The target is a MoaD/ThiS family protein from a Thermoplasmatales archaeon, possibly just one domain of it: MQVAVRILRTNEVKTINLRNDATIIDLLDKLGFKPDTVIVTNGETPIPVDDQVKDNKELTIIQVSSGG

The binder is an antibody Fv, which starts as: VH: QVQLVQSGSEVKKPGASVTVSCKASGYTSIFTLIHWVRQAPGQGLEWIGWIFVLNGEPNYGQKFEDRVSMTRETSISTAYMELRSLRSDDTAVYYCLTERLEHFGVLDYWGQGTLVTVSS VL: DIQMTQSPSTLSASVGDRVTITCRASQTVSYLLAWYQQKPGKAPNILIYKASNLYNGVPARFSGGGSGTEFTLTISGLQPDDFATYYCQQLSQLPFTFGQGTKVEIK

Predicted complex (target, then binder):
Amino acid sequence: MQVAVRILRTNEVKTINLRNDATIIDLLDKLGFKPDTVIVTNGETPIPVDDQVKDNKELTIIQVSSGG
Amino acid sequence: QVQLVQSGSEVKKPGASVTVSCKASGYTSIFTLIHWVRQAPGQGLEWIGWIFVLNGEPNYGQKFEDRVSMTRETSISTAYMELRSLRSDDTAVYYCLTERLEHFGVLDYWGQGTLVTVSS
Amino acid sequence: DIQMTQSPSTLSASVGDRVTITCRASQTVSYLLAWYQQKPGKAPNILIYKASNLYNGVPARFSGGGSGTEFTLTISGLQPDDFATYYCQQLSQLPFTFGQGTKVEIK
């Protein structure tokens, strides 16, 4: 499956190929993010990291500052 | 519907600073980027930067990075852009505008613009 | 920075004409391309987002197309309200650069 991902801090937009049963954790591993350092949203809806990624979604990764 | 109302025009001398405010009404989502764009008289549009309302994290165009600060006050639905060390070529109309994460790539609501004139 | 070059810079046309404005990028822009209309003394209004999607409330005579490095805005059956300046903007790579504008004038 393919998913478009916007990394908000850098405004990088990437198209990621994943296996059909991939989870948000699997997506984050491929992008190099630790799950506890980000919020993943579909539009304005946060997605739990153990949920499966759905095909043709546009997702946003919001990095959480640990030193904020 | 979202309406953006900006602060009034400013006349400044070179070397001064200016702060433009942008107050949103009808606005309900913290998942919003507030962009700032300027337009010099008779010229095109130039993107300056944005601030993410949720966390207050800005992203500045490299041209402006050393002179610009963007902040917001969520309790009054207001974003601010400060431009420091003004030069005559900073004379422009400055616009704030929205992009919601729900509508990725859609910069749809624009403020009325704020004329900043820098003259010696 | 991605440079956006619009052509033509000025276009003379009559009511009822079909007009096409081209926006060329100095490197590949994905689908994140917007078109705006601006009238004198007013803020720009969005017309098209993601290259080809018509913003809600924009007349159907406006359409967008293209991909990669070449994008078009088409007005089919030009109306008096359409005499304005048009800008493209890429939203693929920071900074989000605009084209220099195309002024559509009455012939």
């Amino acid at each position: 499956m393919q998913v478009a991902v916007r990394i908000l801090r850098t405004n990088e937009v990437k198209t990621i190929n994943l296996r059909n049963d991939a989870t948000i954790i699997d997506l984050l591993d491929k992008l190099g993010f630790k799950p506890d350092t980000v919020i993943v949203t579909n539009g304005e809806t946060p997605i739990p990291v153990d949920d499966q990624v759905k095909d043709n979604k546009e997702l946003t990764i919001i990095q959480v500052s640990s030193g904020g | 519907q979202v309406q953006l109302v900006q602060s009034g025009s400013e006349v400044k001398k070179p070397g001064a600073s200016v702060t433009v405010s942008c107050k949103a009404s009808g606005y309900t989502s913290i998942f919003t980027l507030i962009h700032w764009v300027r337009q010099a008289p008779g010229q095109g549009l130039e993107w300056i930067g944005w601030i993410f309302v949720l966390n207050g994290e800005p992203n500045y165009g490299q041209k402006f990075e050393d002179r610009v600060s963007m902040t917001r006050e969520t309790s009054i639905s207001t974003a601010y852009m400060e431009l420091r060390s003004l030069r005559s070529d900073d004379t422009a109309v400055y616009y704030c505008l929205t992009e919601r994460l729900e509508h990725f790539g859609v910069l749809d609501y624009w403020g009325q613009g704020t004329l900043v004139t820098v003259s010696s | 920075d991605i440079q956006m070059t619009q052509s033509p810079s000025t276009l003379s046309a009559s009511v009822g004409d079909r007009v096409t404005i081209t926006c060329r990028a100095s490197q590949t822009v994905s689908y994140l391309l917007a078109w705006y209309q601006q009238k004198p003394g007013k803020a720009p209004n969005i017309l098209i987002y993601k290259a080809s999607n018509l913003y809600n409330g924009v007349p159907a005579r406006f359409s967008g197309g293209g991909s990669g490095t070449e994008f078009t805005l088409t007005i089919s059956g030009l109306q008096p309200d359409d005499f304005a300046t048009y800008y493209c903007q890429q939203l693929s790579q920071l900074p989000f650069t605009f084209g220099q504008g195309t002024k559509v004038e009455i012939k």

The site spans a short helical stretch (Leu8 to Thr10), strand residues including Arg6, Asn11, Val13, Glu58, Thr60 and Ile62, and a loop from Asn42 to Pro46. Target residues carry no prefix, while H: and L: mark the binder's heavy and light chains, each numbered sequentially. All structures and effects on binding described here are computed predictions, not laboratory measurements. Each variant is made from and compared with the parent sequence, the best design up to that point.

What happens with aspartate in place of H:Phe31, which packs against Glu44 and Ile62, and threonine in place of L:Ser92, which grazes Asn11? The variant is predicted to bind worse. The aspartate only brushes Gly43, and H:Ser29 and H:Glu102 lose their hydrogen bonds to Glu44. A small acid probably suits neither greasy Ile62 nor acidic Glu44, though the threonine may contribute.

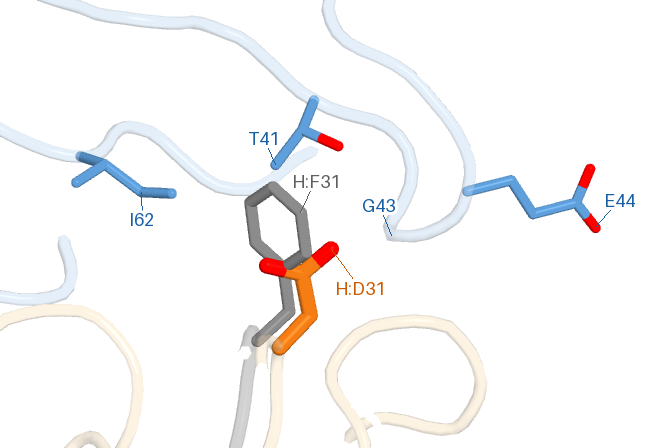
Aspartate in place of H:Phe31 near Gly43, Glu44 and Ile62, with the old side chain gray, the new one orange and target residues blue. In every panel, a dashed line is a polar contact in that particular model; only those that persist from model to model count as bonds in the text.

H:Ser29 hydrogen-bonds to Glu44, and H:Phe104 lies against Arg6, Val13 and Glu58. How do threonine and leucine, respectively, fare in their places? The pair ranks worse. Threonine keeps the hydrogen bond, but leucine packs only on Arg6, suggesting that it cannot cover the strands as a flat ring does.

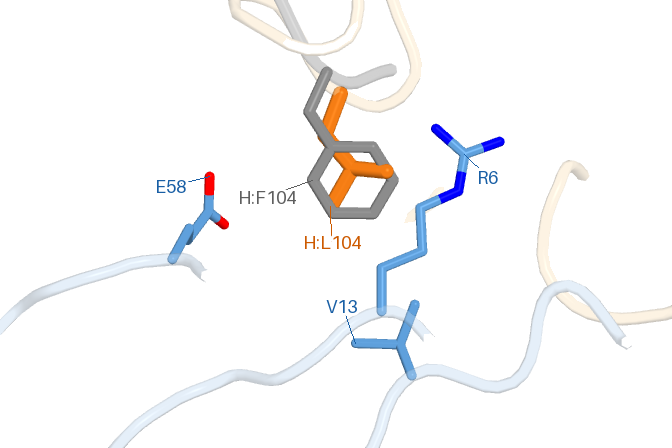
Leucine in place of H:Phe104, with Arg6, Val13 and Glu58.

What about tyrosine in place of H:Phe52, which rests on Leu8 and Ile62, with leucine in place of L:Phe96, which rests on Asn11? These substitutions are expected to reduce affinity. Tyrosine keeps both partners, but leucine hardly reaches Asn11, and H:Phe31 slips off Ile62. Either the hydroxyl beside a nonpolar patch or the thinner contact with Asn11 could be responsible.

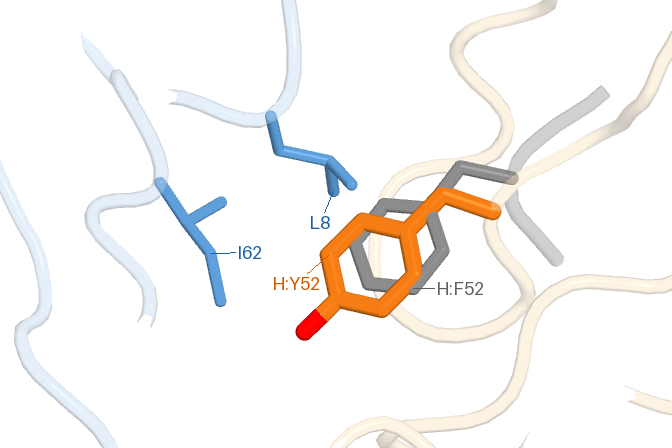
Tyrosine in place of H:Phe52, with Leu8 and Ile62.

H:Phe31 sits on Glu44 and Ile62, and H:Glu99 forms a salt bridge with Arg6. What follows from tyrosine in place of the first and arginine in place of the second? The combination is predicted to be severely damaging, and no reliable binding pose emerges. Setting a positive charge opposite Arg6 is a likely cause, but the tyrosine cannot be cleared.

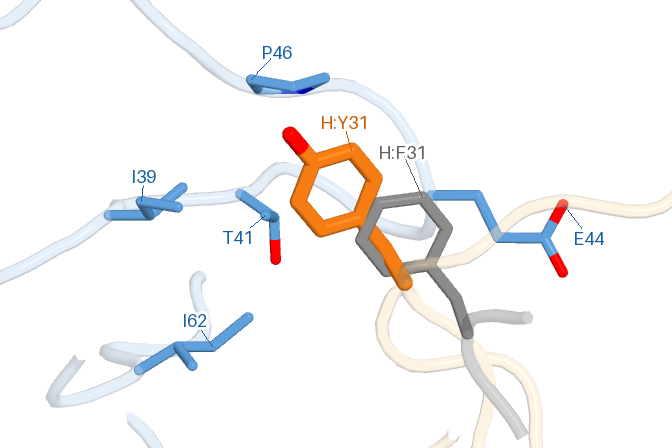
Tyrosine in place of H:Phe31, with Thr41, Glu44, Pro46 and Ile62.

How does the parent sequence respond to glutamate in place of H:Leu33, tyrosine in place of H:Arg100 and asparagine in place of L:Ser92? The leucine packs against Leu8, while the others skim Glu44 and Asn11, respectively. This variant ranks far worse and cannot be placed on the target with confidence. Burying a charge against Leu8 would be costly, which may explain it.

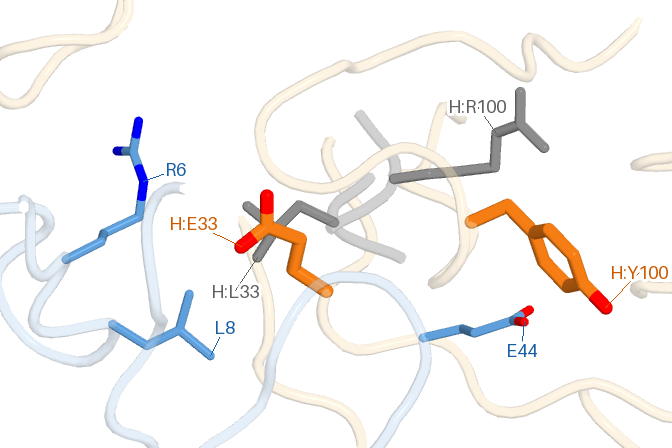
Glutamate in place of H:Leu33 and tyrosine in place of H:Arg100, with Arg6, Leu8 and Glu44.

H:Glu102 packs on Glu44 and hydrogen-bonds to its backbone, whereas H:Val53 and L:Asn53 have no lasting target contact. What do lysine, proline and glutamate, in that order, do in their places? Predicted binding is worse. The lysine merely grazes Gly43, Glu44 and Glu58, and the other two stay clear of the target. Nearby acids do not guarantee a salt bridge, and losing the backbone hydrogen bond may matter more.

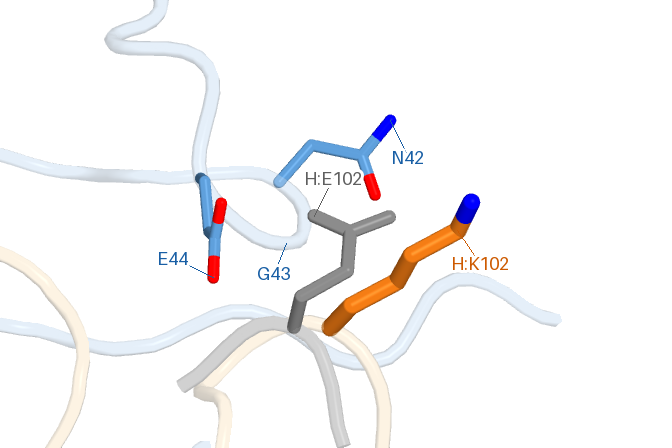
Lysine in place of H:Glu102, with Asn42, Gly43 and Glu44.

What comes of methionine in place of H:Trp50, arginine in place of L:Lys50 and histidine in place of L:Ser92? The old residues pack on Leu8, pair with Glu58 and brush Asn11, respectively. Affinity is expected to fall sharply. Neither methionine nor arginine holds a steady contact, and L:Leu94 leaves Asn11. These losses seem to outweigh new polar contacts elsewhere, and keeping the positive charge does not keep the salt bridge.

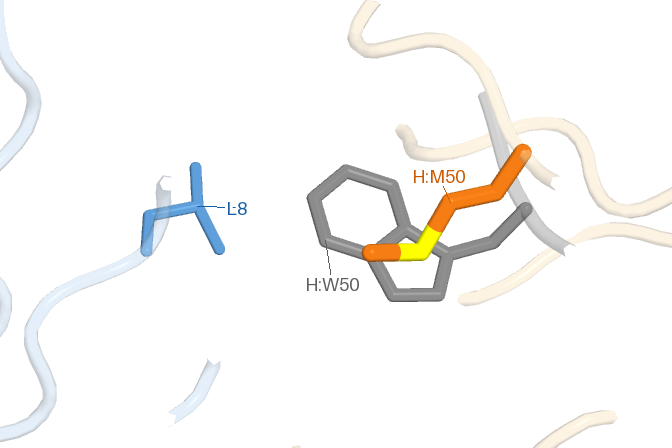
Methionine in place of H:Trp50, with Leu8.

H:Leu33 meets Leu8, H:Glu57 forms a salt bridge with Arg9, and H:Leu101 lightly touches a patch that includes Arg6, Thr60 and Ile62. How do aspartate, methionine and asparagine perform in their respective places? The variant is predicted to bind far worse, with no trustworthy pose. Again an acid faces Leu8, but the removed partner for Arg9 or the polar asparagine could also be to blame.

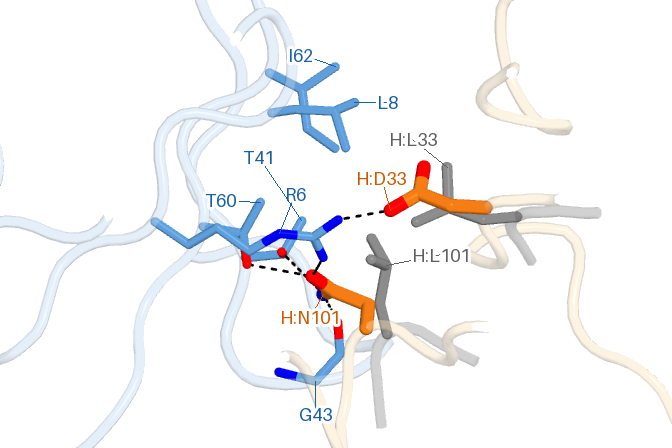
Asparagine in place of H:Leu101 and aspartate in place of H:Leu33, with Arg6, Leu8, Thr60 and Ile62.

What is the effect of histidine in place of H:Phe31, glutamate in place of H:Leu101 and tyrosine in place of H:Glu102? All three old residues touch Glu44, the leucine only faintly. The result ranks much worse, and its pose is uncertain. Changing so many neighbors of the target's loop may disrupt the fit, but no single cause can be identified.

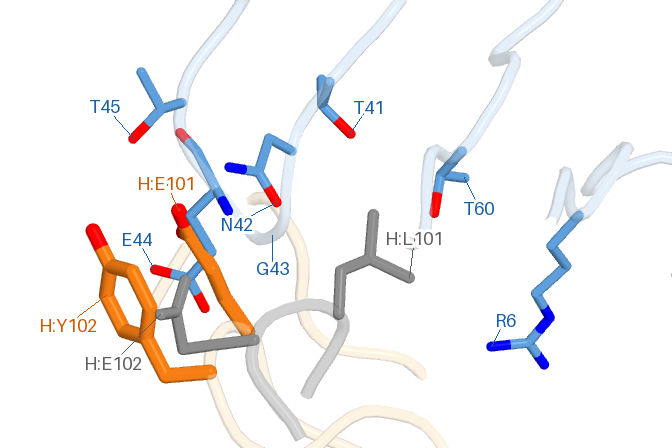
Tyrosine in place of H:Glu102 and glutamate in place of H:Leu101, laid onto the parent's pose, with Arg6, Gly43, Glu44 and Thr60.

H:Ser29 hydrogen-bonds to Glu44, and L:Leu94 packs against Asn11. What happens with glycine in place of the serine and glutamine in place of the leucine? The variant is predicted to bind worse. Glutamine retains the packing and adds a hydrogen bond to Asn11, but glycine loses touch with the target. That loss, or glycine's extra flexibility, may outweigh the gain.

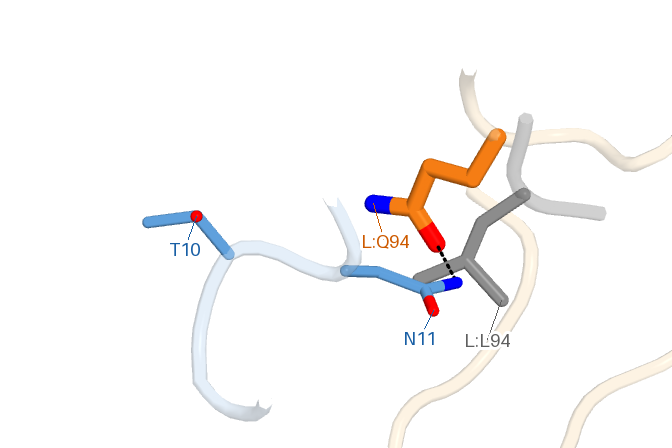
Glutamine in place of L:Leu94, with Thr10 and Asn11.

Neither H:Val53 nor H:Gly105 holds a steady target contact. What do threonine and leucine, respectively, do in their places? The pair is expected to enhance affinity, and this variant becomes the parent sequence. Threonine stays clear of the target, while leucine packs on Arg6. The backbone of L:Leu91 gains a hydrogen bond to Asn11, though L:Tyr31 loses one to Glu58. Nonpolar cover for the long Arg6 side chain is the likeliest benefit, but it is not tested alone.

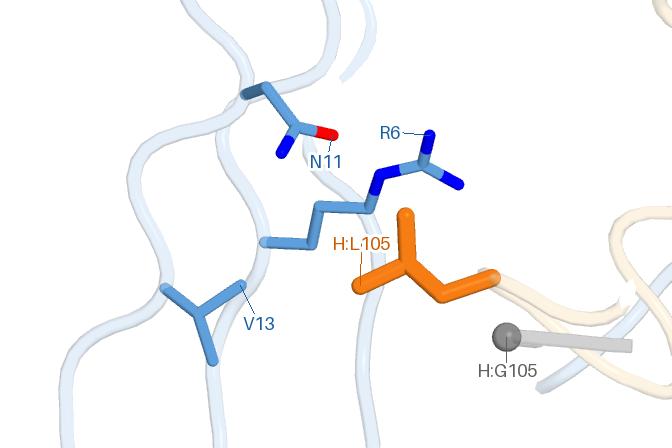
Leucine in place of H:Gly105, with Arg6, Asn11 and Val13.

What about phenylalanine in place of H:Leu33, threonine in place of H:Asn55 and tyrosine in place of L:Leu91? The old residues pack on Leu8, graze Gln63 and make a backbone hydrogen bond to Asn11, respectively. The set is predicted to be highly damaging, leaving no dependable pose. Either new ring might crowd a space that accommodates leucine.

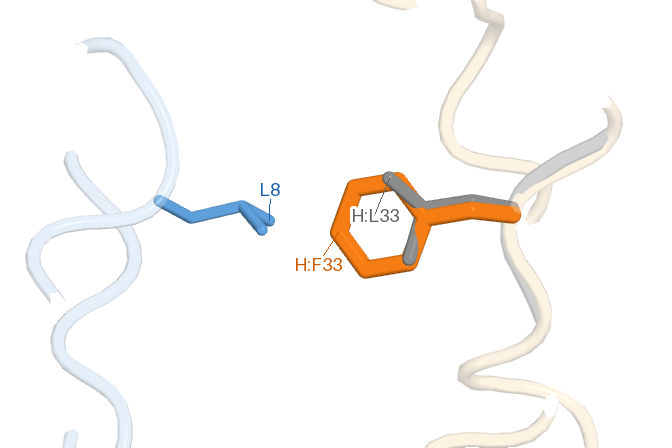
Phenylalanine in place of H:Leu33, laid onto the parent's pose, with Leu8.

H:Leu101 now packs against Thr60, and L:Phe96 against Asn11. How does the design fare with alanine in place of the first and histidine in place of the second? It ranks better, and both substitutions are carried forward. Alanine sits against Gly43, while histidine and the backbone of L:Ser92 hydrogen-bond to Asn11. H:Phe104 extends to Ala4 and Leu59, although H:Trp50 leaves Leu8. A polar ring plausibly suits the Asn11 amide, but alanine's share is unknown.

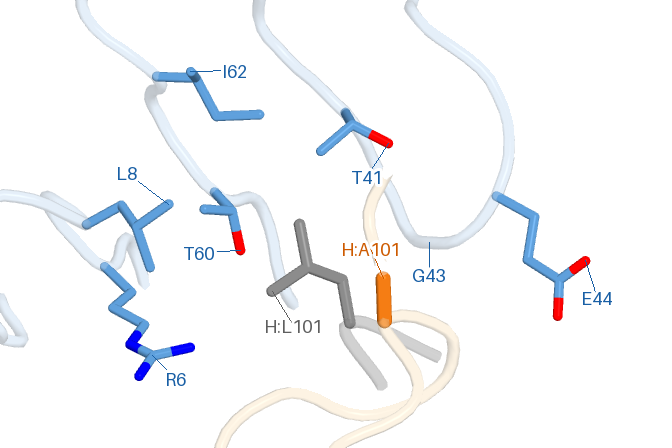
Alanine in place of H:Leu101, with Arg6, Gly43, Thr60 and Ile62.

What follows from asparagine in place of H:Phe31, glutamine in place of H:Glu57 and methionine in place of H:Phe104? At this point H:Phe31 covers Thr41, Glu44 to Pro46 and Ile62, H:Glu57 pairs with Arg9, and H:Phe104 spreads across the strands. Predicted binding is far worse. Asparagine offers only a hydrogen bond to the Glu44 backbone, glutamine lets go of Arg9, and methionine keeps just Arg6 and Glu58. The lost aromatic surface and salt bridge probably add up.

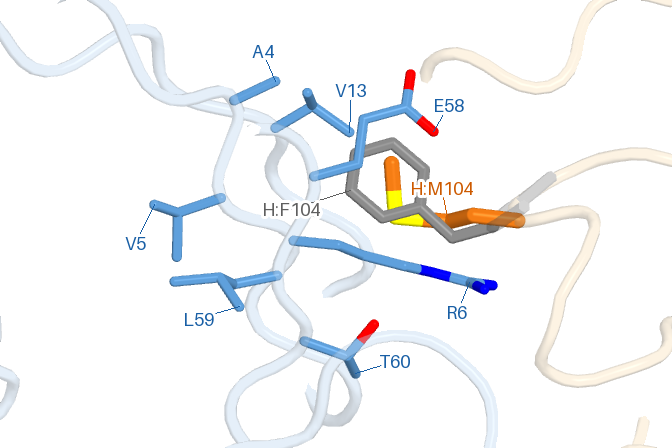
Methionine in place of H:Phe104, with Ala4, Arg6, Val13, Glu58 and Leu59.

H:Ser29 now rests on Glu44, H:Phe52 on Leu8 and Ile62, and H:Ala101 on Gly43. What do asparagine, leucine and leucine do in their respective places? The variant is predicted to bind better and becomes the parent sequence. H:Asn29 hydrogen-bonds to the Gly43 backbone, H:Leu52 keeps both partners, and H:Leu101 returns to Thr60. H:Trp50 regains Leu8 and H:Leu54 reaches Ile62, suggesting a snugger nonpolar fit. Since this undoes the alanine, histidine looks the likelier source of the earlier gain.

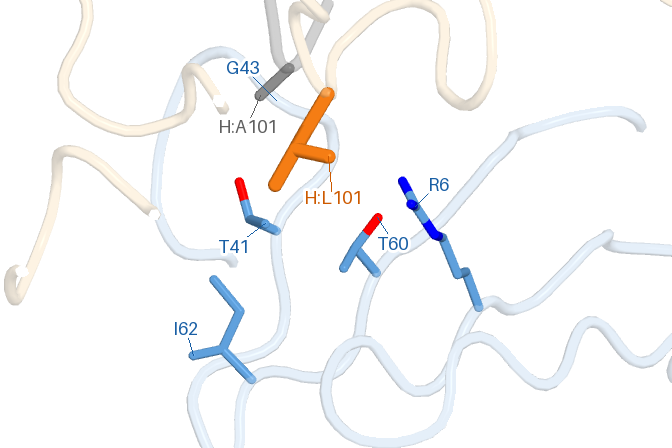
Leucine in place of H:Ala101, with Thr41, Gly43, Thr60 and Ile62.

What happens with serine in place of H:Asn29, which bonds to the Gly43 backbone, and isoleucine in place of H:Phe31, which covers that loop, Thr41 and Ile62? The substitutions are expected to reduce affinity greatly. Serine makes no steady contact, isoleucine retains only Thr41 and Ile62, and the leucines at H:52, H:54 and H:101 lose packing. Hydrophobicity alone seems insufficient at H:31, though the lost hydrogen bond may also count.

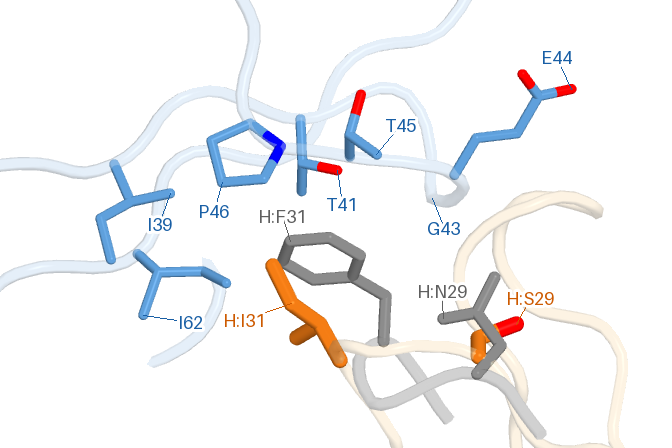
Isoleucine in place of H:Phe31 and serine in place of H:Asn29, with Thr41, Gly43, Glu44, Pro46 and Ile62.

H:Glu99 pairs with Arg6, H:Leu101 packs on Thr60, and H:Phe104 spans the strands while making a backbone hydrogen bond to Glu58. How do aspartate, alanine and tyrosine fare in their respective places? The variant ranks far worse. Aspartate scarcely reaches Arg6, alanine lies against Glu44, and tyrosine shifts toward Leu8 and Thr60, keeping Arg6 but leaving Glu58. Because alanine here has appeared in an improved variant, the shorter acid and displaced ring are the stronger suspects.

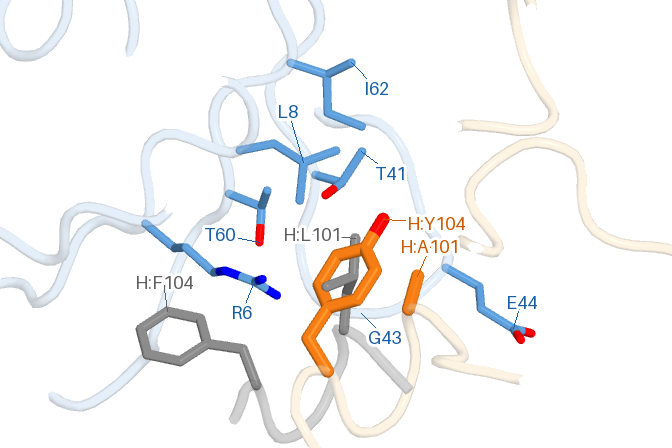
Tyrosine in place of H:Phe104 and alanine in place of H:Leu101, with Arg6, Leu8, Glu44 and Thr60.

The best design overall differs from the start by H:Asn29, H:Leu52, H:Thr53, H:Leu105 and L:His96. It ranks far better than the starting design, and its interface is predicted with confidence: VH: QVQLVQSGSEVKKPGASVTVSCKASGYTNIFTLIHWVRQAPGQGLEWIGWILTLNGEPNYGQKFEDRVSMTRETSISTAYMELRSLRSDDTAVYYCLTERLEHFLVLDYWGQGTLVTVSS VL: DIQMTQSPSTLSASVGDRVTITCRASQTVSYLLAWYQQKPGKAPNILIYKASNLYNGVPARFSGGGSGTEFTLTISGLQPDDFATYYCQQLSQLPHTFGQGTKVEIK

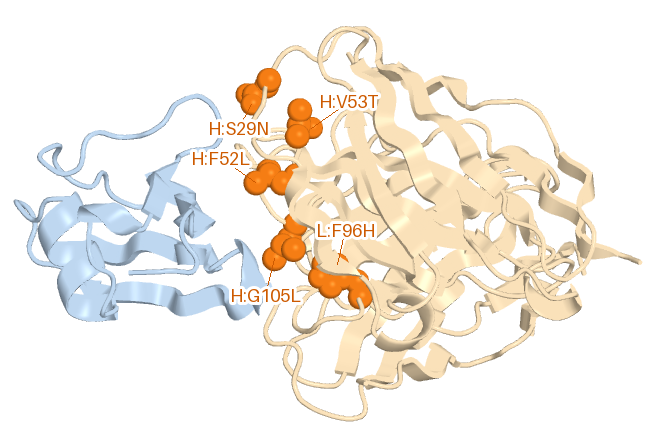
The whole final complex, with the target pale blue, the binder pale orange and the side chains that differ from the start as orange spheres.

For this target, the predictions favor phenylalanine at H:31, over the Gly43 to Pro46 loop, and at H:104, across the strands. Leu8, Thr60 and Ile62 call for nonpolar partners, supplied by H:Trp50 and the leucines at H:33, H:52, H:54 and H:101. Full-length glutamates at H:99 and H:57 meet Arg6 and Arg9, H:Leu105 adds cover for Arg6, and L:Lys50 pairs with Glu58. Hydrogen-bonding side chains suit the edges, with H:Asn29 on the Gly43 backbone and L:His96 on Asn11.

The predictions disfavor acids facing Leu8, a positive charge facing Arg6, extra bulk at H:33 and every replacement tried for the two phenylalanines. Even conservative swaps in the salt bridges can break them. Since the substitutions all come in groups, these preferences are inferences from patterns across variants.